User: How does a small protein grip a surface that mixes acidic and basic side chains with aromatic rings and small nonpolar patches? My target is a pyridoxamine 5'-phosphate oxidase N-terminal domain-containing protein from Actinomycetes, and I have a 64-residue minibinder.

Target: MQECVDIVGGPVDARGVDVVAEQLALPDSYGLPTKVLAWEGVEEKLLMARTYWLATTRPDGRPHAVPVDGVWQDSALYFGGDPATVHIRNLQADPRAVVHTESGESPVIAEGTAAWVTPSEDEVRRLAEATQAKYGYGVTPESYTAGTWSFRPQVVLAWNVLYQDATRFRLH

Starting binder: MRREDLGLYNEFGFRIVREALGGRASDEEVNDYIAEHMTIEEIAELFDLDEEEVEERLRRYRAA

Co-folded model of the target and the binder:
Amino acid sequence: MQECVDIVGGPVDARGVDVVAEQLALPDSYGLPTKVLAWEGVEEKLLMARTYWLATTRPDGRPHAVPVDGVWQDSALYFGGDPATVHIRNLQADPRAVVHTESGESPVIAEGTAAWVTPSEDEVRRLAEATQAKYGYGVTPESYTAGTWSFRPQVVLAWNVLYQDATRFRLH
Amino acid sequence: MRREDLGLYNEFGFRIVREALGGRASDEEVNDYIAEHMTIEEIAELFDLDEEEVEERLRRYRAA
């Protein structure tokens, strides 16, 4: 898949997401960045992460952060959730969230929104298979029939080496 | 009525307890461990619940 820097409307990945990538401007004393990351490389990091940090906003505006298990599929992070948990109650009141990987040295940091969704039968089957392969929970497609949570990023910041390849992605 | 008895569907927290038990524990064994060996505060922190909700779920689980 080609990098998202062509001027002809930008590339669209196989899941229909339009991705625009740009090099992050850093102070000159850090050196000159040499490349822009490919979105596919960022997606590989999201696929390979075992857990994710989820940051949400409490009703009084105080931040909240917890680790969650999840599956990256179709340009979204799918996660289950007990509706009585603080993070789910926060998302029900304010869908804005940040999801990021564990490393601050080589991160993926996604700003976006979460929603309760009812995926198609095919999507549910793939989610159940991926979840079982990743975690071994014993879940089945029936685990998803009432729905599940989906986080979709809108702005992603990522790097492997900050001073070389820090990149901002905008997803539409 | 294993998971439904405690109603702890936070997948991360449940997996952490199962792994601490060696990874082969049944859902029922995980729920029993939580109910018998974890404090209300520990459950609330791991499962991201208010303590009042944990108390209510434990009460229902023990009554069943």
């Amino acid at each position: 898949m080609q990098e998202c820097v062509d001027i002809v409307g930008g590339p669209v990945d196989a899941r229909g997401v339009d991705v625009v990538a740009e090099q992050l401007a850093l102070p000159d004393s850090y050196g000159l960045p040499t490349k822009v990351l490919a979105w596919e490389g960022v997606e590989e990091k999201l696929l390979m992460a075992r857990t994710y940090w989820l940051a949400t906003t409490r009703p009084d505006g105080r931040p909240h952060a917890v680790p969650v298990d999840g599956v990256w599929q179709d340009s979204a992070l799918y996660f289950g959730g007990d509706p009585a948990t603080v993070h789910i109650r926060n998302l029900q009141a304010d869908p804005r969230a940040v999801v990021h990987t564990e490393s601050g040295e080589s991160p993926v940091i996604a700003e976006g929104t979460a929603a309760w969704v009812t995926p198609s039968e095919d999507e549910v089957r793939r989610l159940a298979e991926a979840t079982q392969a990743k975690y071994g929970y014993g879940v089945t497609p029936e685990s998803y029939t009432a729905g599940t949570w989906s986080f979709r990023p809108q702005v992603v910041l990522a790097w492997n080496v900050l001073y070389q390849d820090a990149t901002r992605f905008r997803l539409h | 009525m294993r998971r439904e008895d405690l109603g702890l569907y936070n997948e991360f927290g449940f997996r952490i307890v199962r792994e601490a038990l060696g990874g082969r524990a049944s859902d029922e064994e995980v729920n029993d461990y939580i109910a018998e060996h974890m404090t209300i505060e520990e459950i609330a922190e791991l499962f991201d619940l208010d303590e009042e909700e944990v108390e209510e779920r434990l009460r229902r689980y023990r009554a069943a």

Expert: It has to complement those charges while fitting the surface between them. The structures and binding effects here are model predictions, so experiments might show something different.

In the starting complex, the binder's first helix lies against target R50, P67, D69 and Y137. A binder loop carrying D48, L49 and D50 meets target H64 and the stretch from A84 to R89, while binder R57 reaches target D82.

User: I'm tempted to drop the binder mutant R15L from the panel. Would that mean missing a better binder?

Expert: No, drop it; predicted binding falls sharply. R15, in the first helix, forms a salt bridge with target D69 and rests against Y135 and Y137, despite lying near the like-charged R50. With leucine, no reliable bound arrangement emerges. The site probably needs arginine's reach and charge.

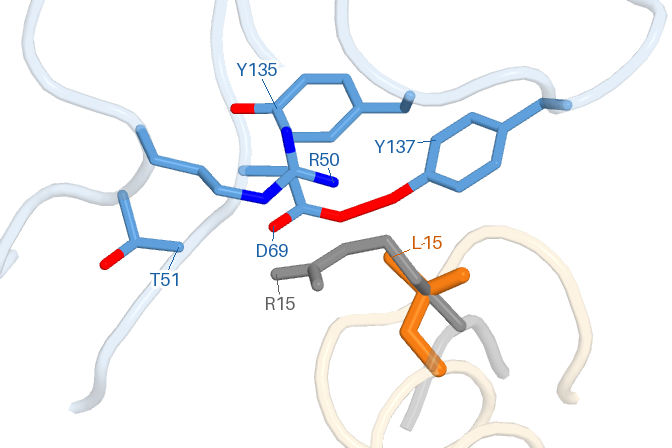
R15L near target R50, D69, Y135 and Y137, with the old side chain gray, the new one orange and target residues blue. These views use one predicted model apiece and draw its polar contacts as dashes; the description keeps to bonds found in a majority of the models.

User: What does E11D/F12Y do to affinity?

Expert: It raises predicted affinity, making this mutant the baseline. In the loop before the first helix, D11 still touches target Y137 but lacks E11's backbone hydrogen bond to it. Y12 keeps phenylalanine's contacts with target T51, P67 and D69 and adds V68. Fuller packing may help, but the two swaps share the result.

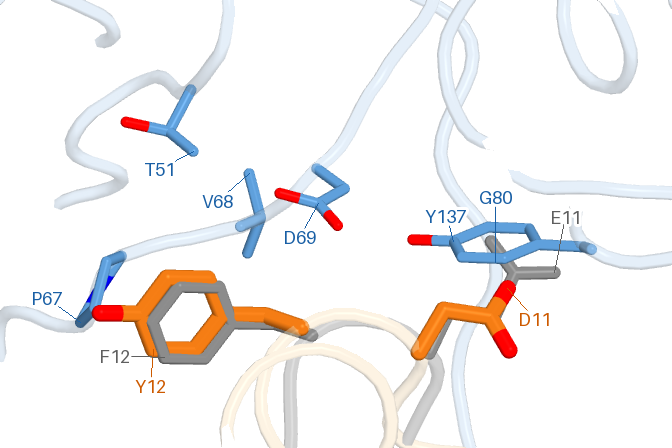
E11D/F12Y with target T51, P67, V68, D69 and Y137.

User: Is the effect of R57Y positive, negative, or null?

Expert: Negative, by prediction. R57, in the fourth helix, makes a salt bridge with target D82, whereas tyrosine finds no lasting partner. A neutral ring is presumably a poor match for that carboxylate.

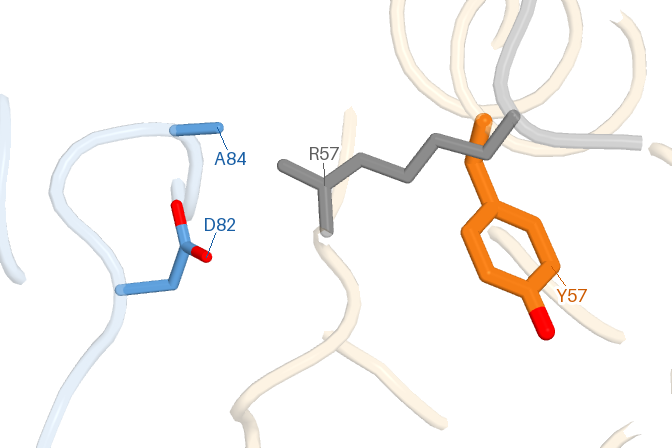
R57Y beside target D82 and A84.

User: Would Y12F/M38I be a gain or a loss?

Expert: A predicted loss. F12 touches the same target residues as Y12, including V68, and loop position 38 stays off the target with either side chain. The contacts don't explain the decline, which could come from the missing hydroxyl, from M38I, or from both.

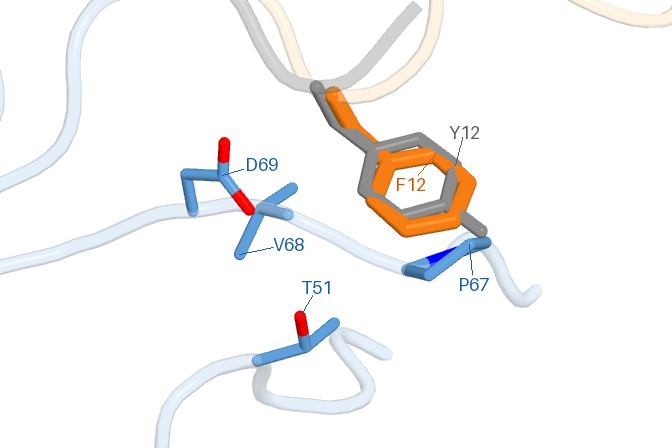
Y12F with target T51, P67, V68 and D69.

User: Does E19R make this a weaker binder?

Expert: Yes, it is predicted to be weaker. E19, in the first helix, pairs with target R50, and arginine loses that salt bridge without gaining another contact. It also adds positive charge where binder R15 already sits close to R50, which is likely unfavorable.

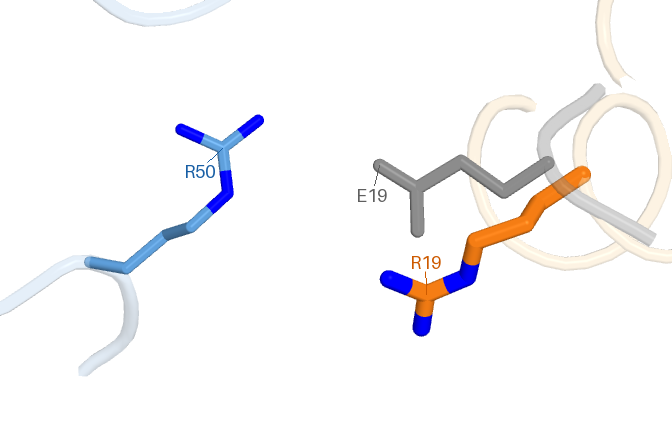
E19R and target R50.

User: If I leave out Y12L, am I missing a better binder?

Expert: No, binding is expected to decline. Leucine still meets target P67 and D69 but loses T51 and V68. A broad aromatic ring seems to cover this patch better than a shorter, branched side chain.

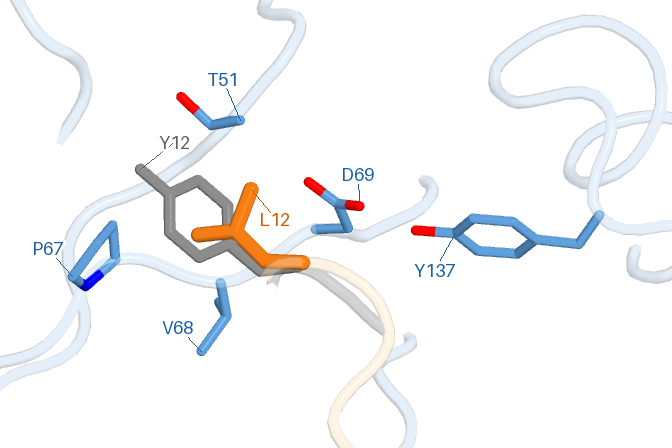
Y12L with target T51, P67, V68, D69 and Y137.

User: What does Y9P do to affinity?

Expert: Nothing meaningful; predicted affinity holds steady, so the baseline stays. Y9, in the loop before the first helix, only grazes target D82, and proline gives up that touch. So faint a contact apparently contributes little here.

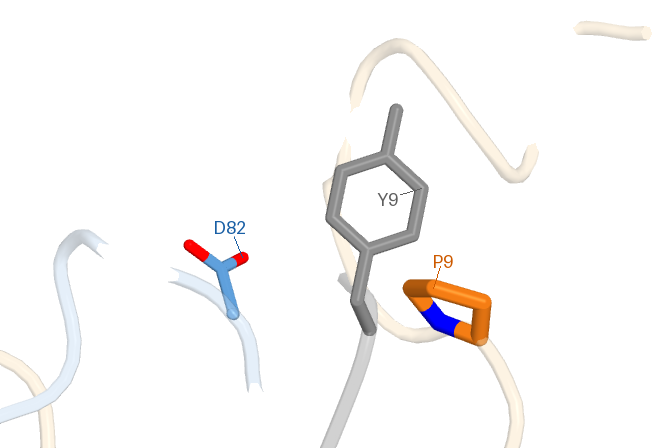
Y9P near target D82.

User: Is Y9L/F47S positive, negative, or null?

Expert: The computed effect is negative. L9 loses the light contact with target D82, while S47, in the third helix, skims target T85 just as F47 does. The binder also settles differently, and its Y12 loses target V68. Removing the phenylalanine might disturb the helix's support, but neither swap is isolated.

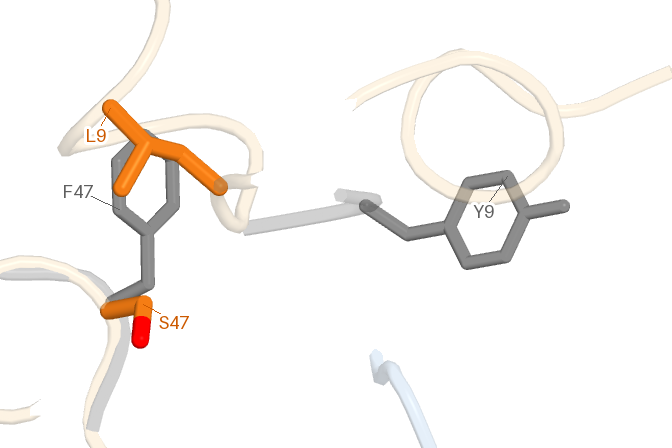
Y9L/F47S, with the old binder laid onto the new pose and no target residue close enough to draw.

User: Would D11N be a gain or a loss?

Expert: Neither, according to the prediction, and D11 stays. Aspartate rests against target Y137, while the similarly sized asparagine brushes Y137 and D69. That suggests the negative charge at binder position 11 is dispensable.

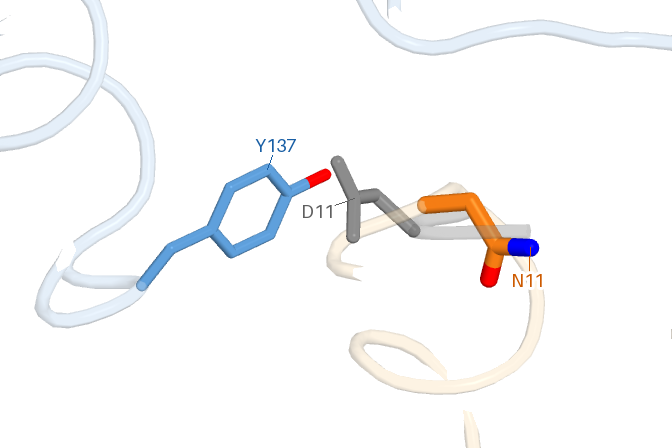
D11N beside target Y137.

User: Does Y9Q/R57Y weaken binding?

Expert: Yes, in the model it does. Q9 trades a faint contact with target D82 for one with G80, and Y57 again forfeits the salt bridge to D82. Since R57Y is unfavorable alone, it could account for the decline, leaving glutamine's own effect unclear.

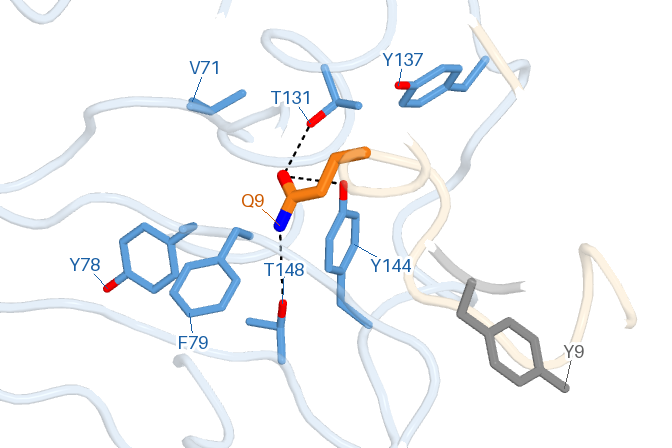
Y9Q, with the old binder laid onto the new pose, and target residues including Y78, F79 and Y137.

User: Would dropping Y9D cost me a better binder?

Expert: No, it is predicted to bind about the same, so Y9 remains. Aspartate lightly touches target G81 and D82, where tyrosine only skims D82. Even an acid near that carboxylate is tolerated, perhaps because the contact is so loose.

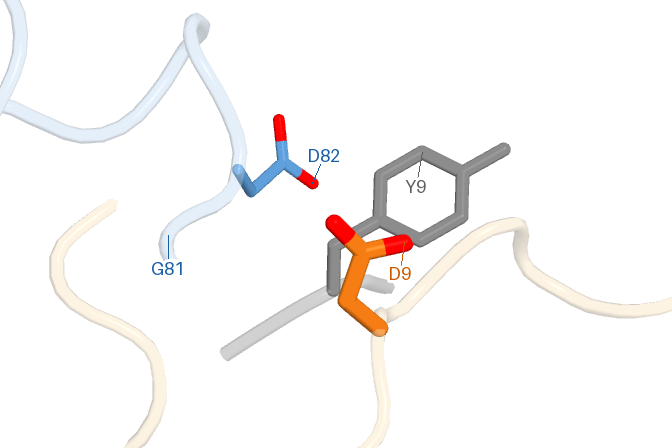
Y9D with target G81 and D82.

User: What does N10P do to affinity?

Expert: It raises computed affinity, and this mutant becomes the baseline. N10 makes no persistent target contact, and P10 only grazes target Y137, but its neighbors change. Binder Y9 now lies against target G81 and P83 as well as D82, and binder Y12 gains a backbone hydrogen bond to target D69. Proline restricts backbone rotation, so it may hold this loop in a shape that fits.

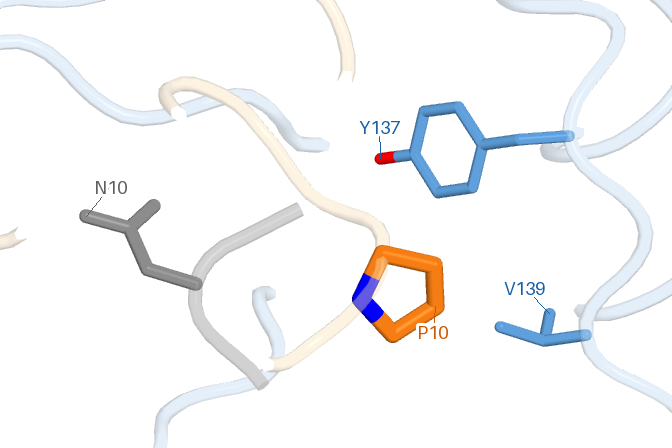
N10P, with the old binder laid onto the new pose, near target Y137 and V139.

User: Is the effect of L49Q positive, negative, or null?

Expert: Strongly negative, in the prediction. Glutamine touches target A84 and T85, as this loop's leucine does, yet elsewhere binder Y9 loses target P83 and Y12 loses its backbone hydrogen bond to D69. A polar amide probably suits the methyl groups of A84 and T85 poorly, unsettling the wider interface.

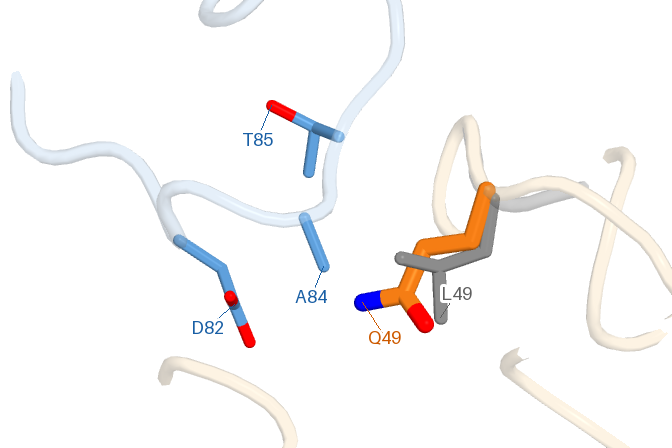
L49Q with target D82, A84 and T85.

User: Would G7E/D11E be a gain or a loss?

Expert: A modelled loss. Both swaps lie in the loop before the first helix. E7 grazes target D82 as glycine does, while E11 contacts target G80 in place of Y137. Charge repulsion near D82, the loss of glycine's flexibility or the departure from Y137 could each contribute.

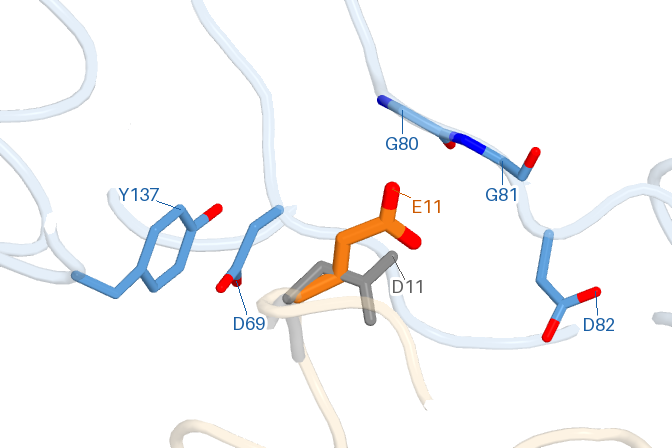
D11E with target D69, G80, G81, D82 and Y137.

User: Does L49V make it a weaker binder?

Expert: Yes, far weaker by prediction. Valine keeps target T85 but no longer reaches A84, and the binder repositions. Once again, its Y9 loses target P83 and its Y12 loses the backbone hydrogen bond to D69. Taken with L49Q, this suggests that position 49 needs both leucine's length and its nonpolar character.

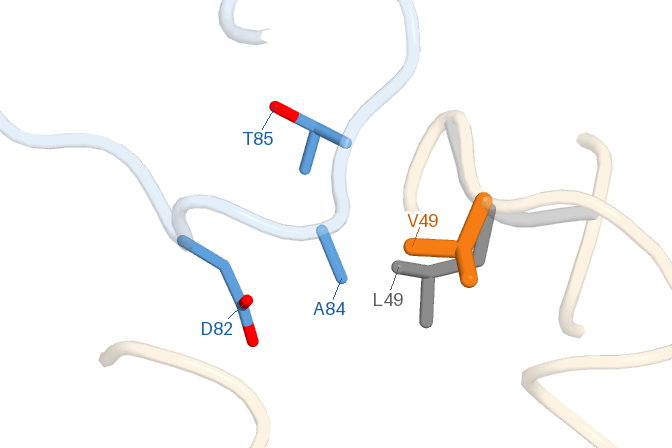
L49V with target D82, A84 and T85.

User: I might drop Y9G. Would I be missing a better binder?

Expert: No, predicted binding declines. In this baseline Y9 covers target G81, D82 and P83. Glycine loses all of that, and binder Y12's backbone hydrogen bond to target D69 goes too. Lost packing or a floppier loop could be responsible.

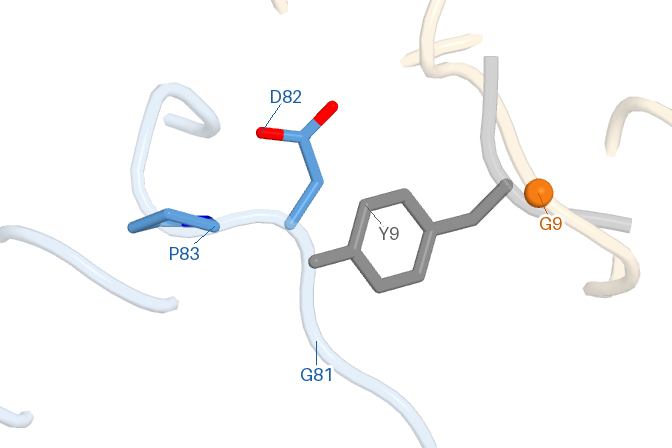
Y9G with target G81, D82 and P83.

User: What does Y9P/N31T do to affinity?

Expert: Predicted affinity holds steady, so the baseline is unchanged. P9 keeps target D82 but loses G81 and P83, and position 31, in the second helix, stays off the target either way. Proline's rigidity may make up for lost packing in a way glycine cannot, though N31T could also play a part.

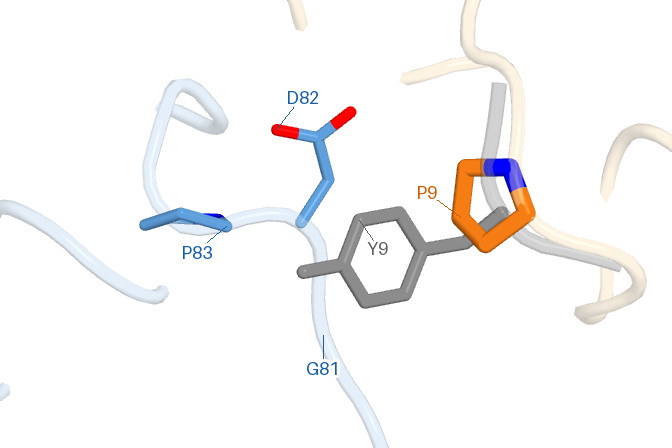
Y9P with target G81, D82 and P83.

User: Which design comes out best overall?

Expert: The one carrying N10P/E11D/F12Y. It is predicted to bind far better than the start, and its interface is modelled with confidence.

Final binder: MRREDLGLYPDYGFRIVREALGGRASDEEVNDYIAEHMTIEEIAELFDLDEEEVEERLRRYRAA

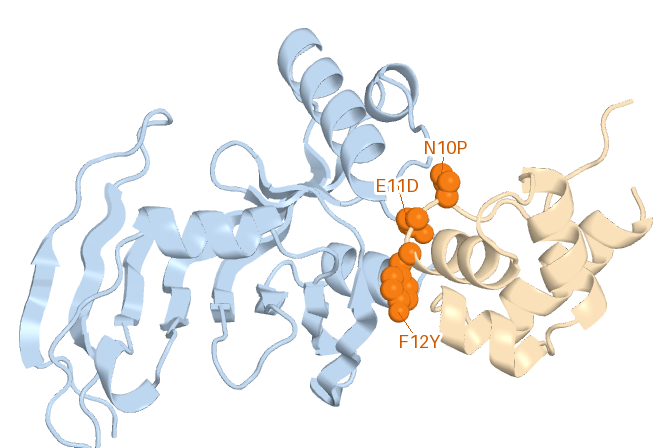
The final complex, with the target pale blue, the binder pale orange and the side chains that differ from the start as orange spheres.

User: So what does this target want from a binder?

Expert: The predictions favor arginine at binder position 15, against target D69, Y135 and Y137, and leucine at 49, against A84 and T85. Swaps at these positions bring the largest predicted losses. They also favor an acid at 19 for target R50, a positive side chain at 57 for D82, and an aromatic ring at 12 across T51, P67, V68 and D69, with tyrosine the best-supported choice.

In the nearby binder loop, they favor proline at 10 and accept aspartate or asparagine at 11, while 9 tolerates several side chains. Binder D48 hydrogen bonds to target H64, V86 and H87, and binder D50 pairs with target R89. Both look worth keeping, though no mutant tests them.

The predictions argue against removing or reversing the paired charges, putting a shorter or polar residue at 49, replacing the ring at 12 with leucine, or placing glycine at 9.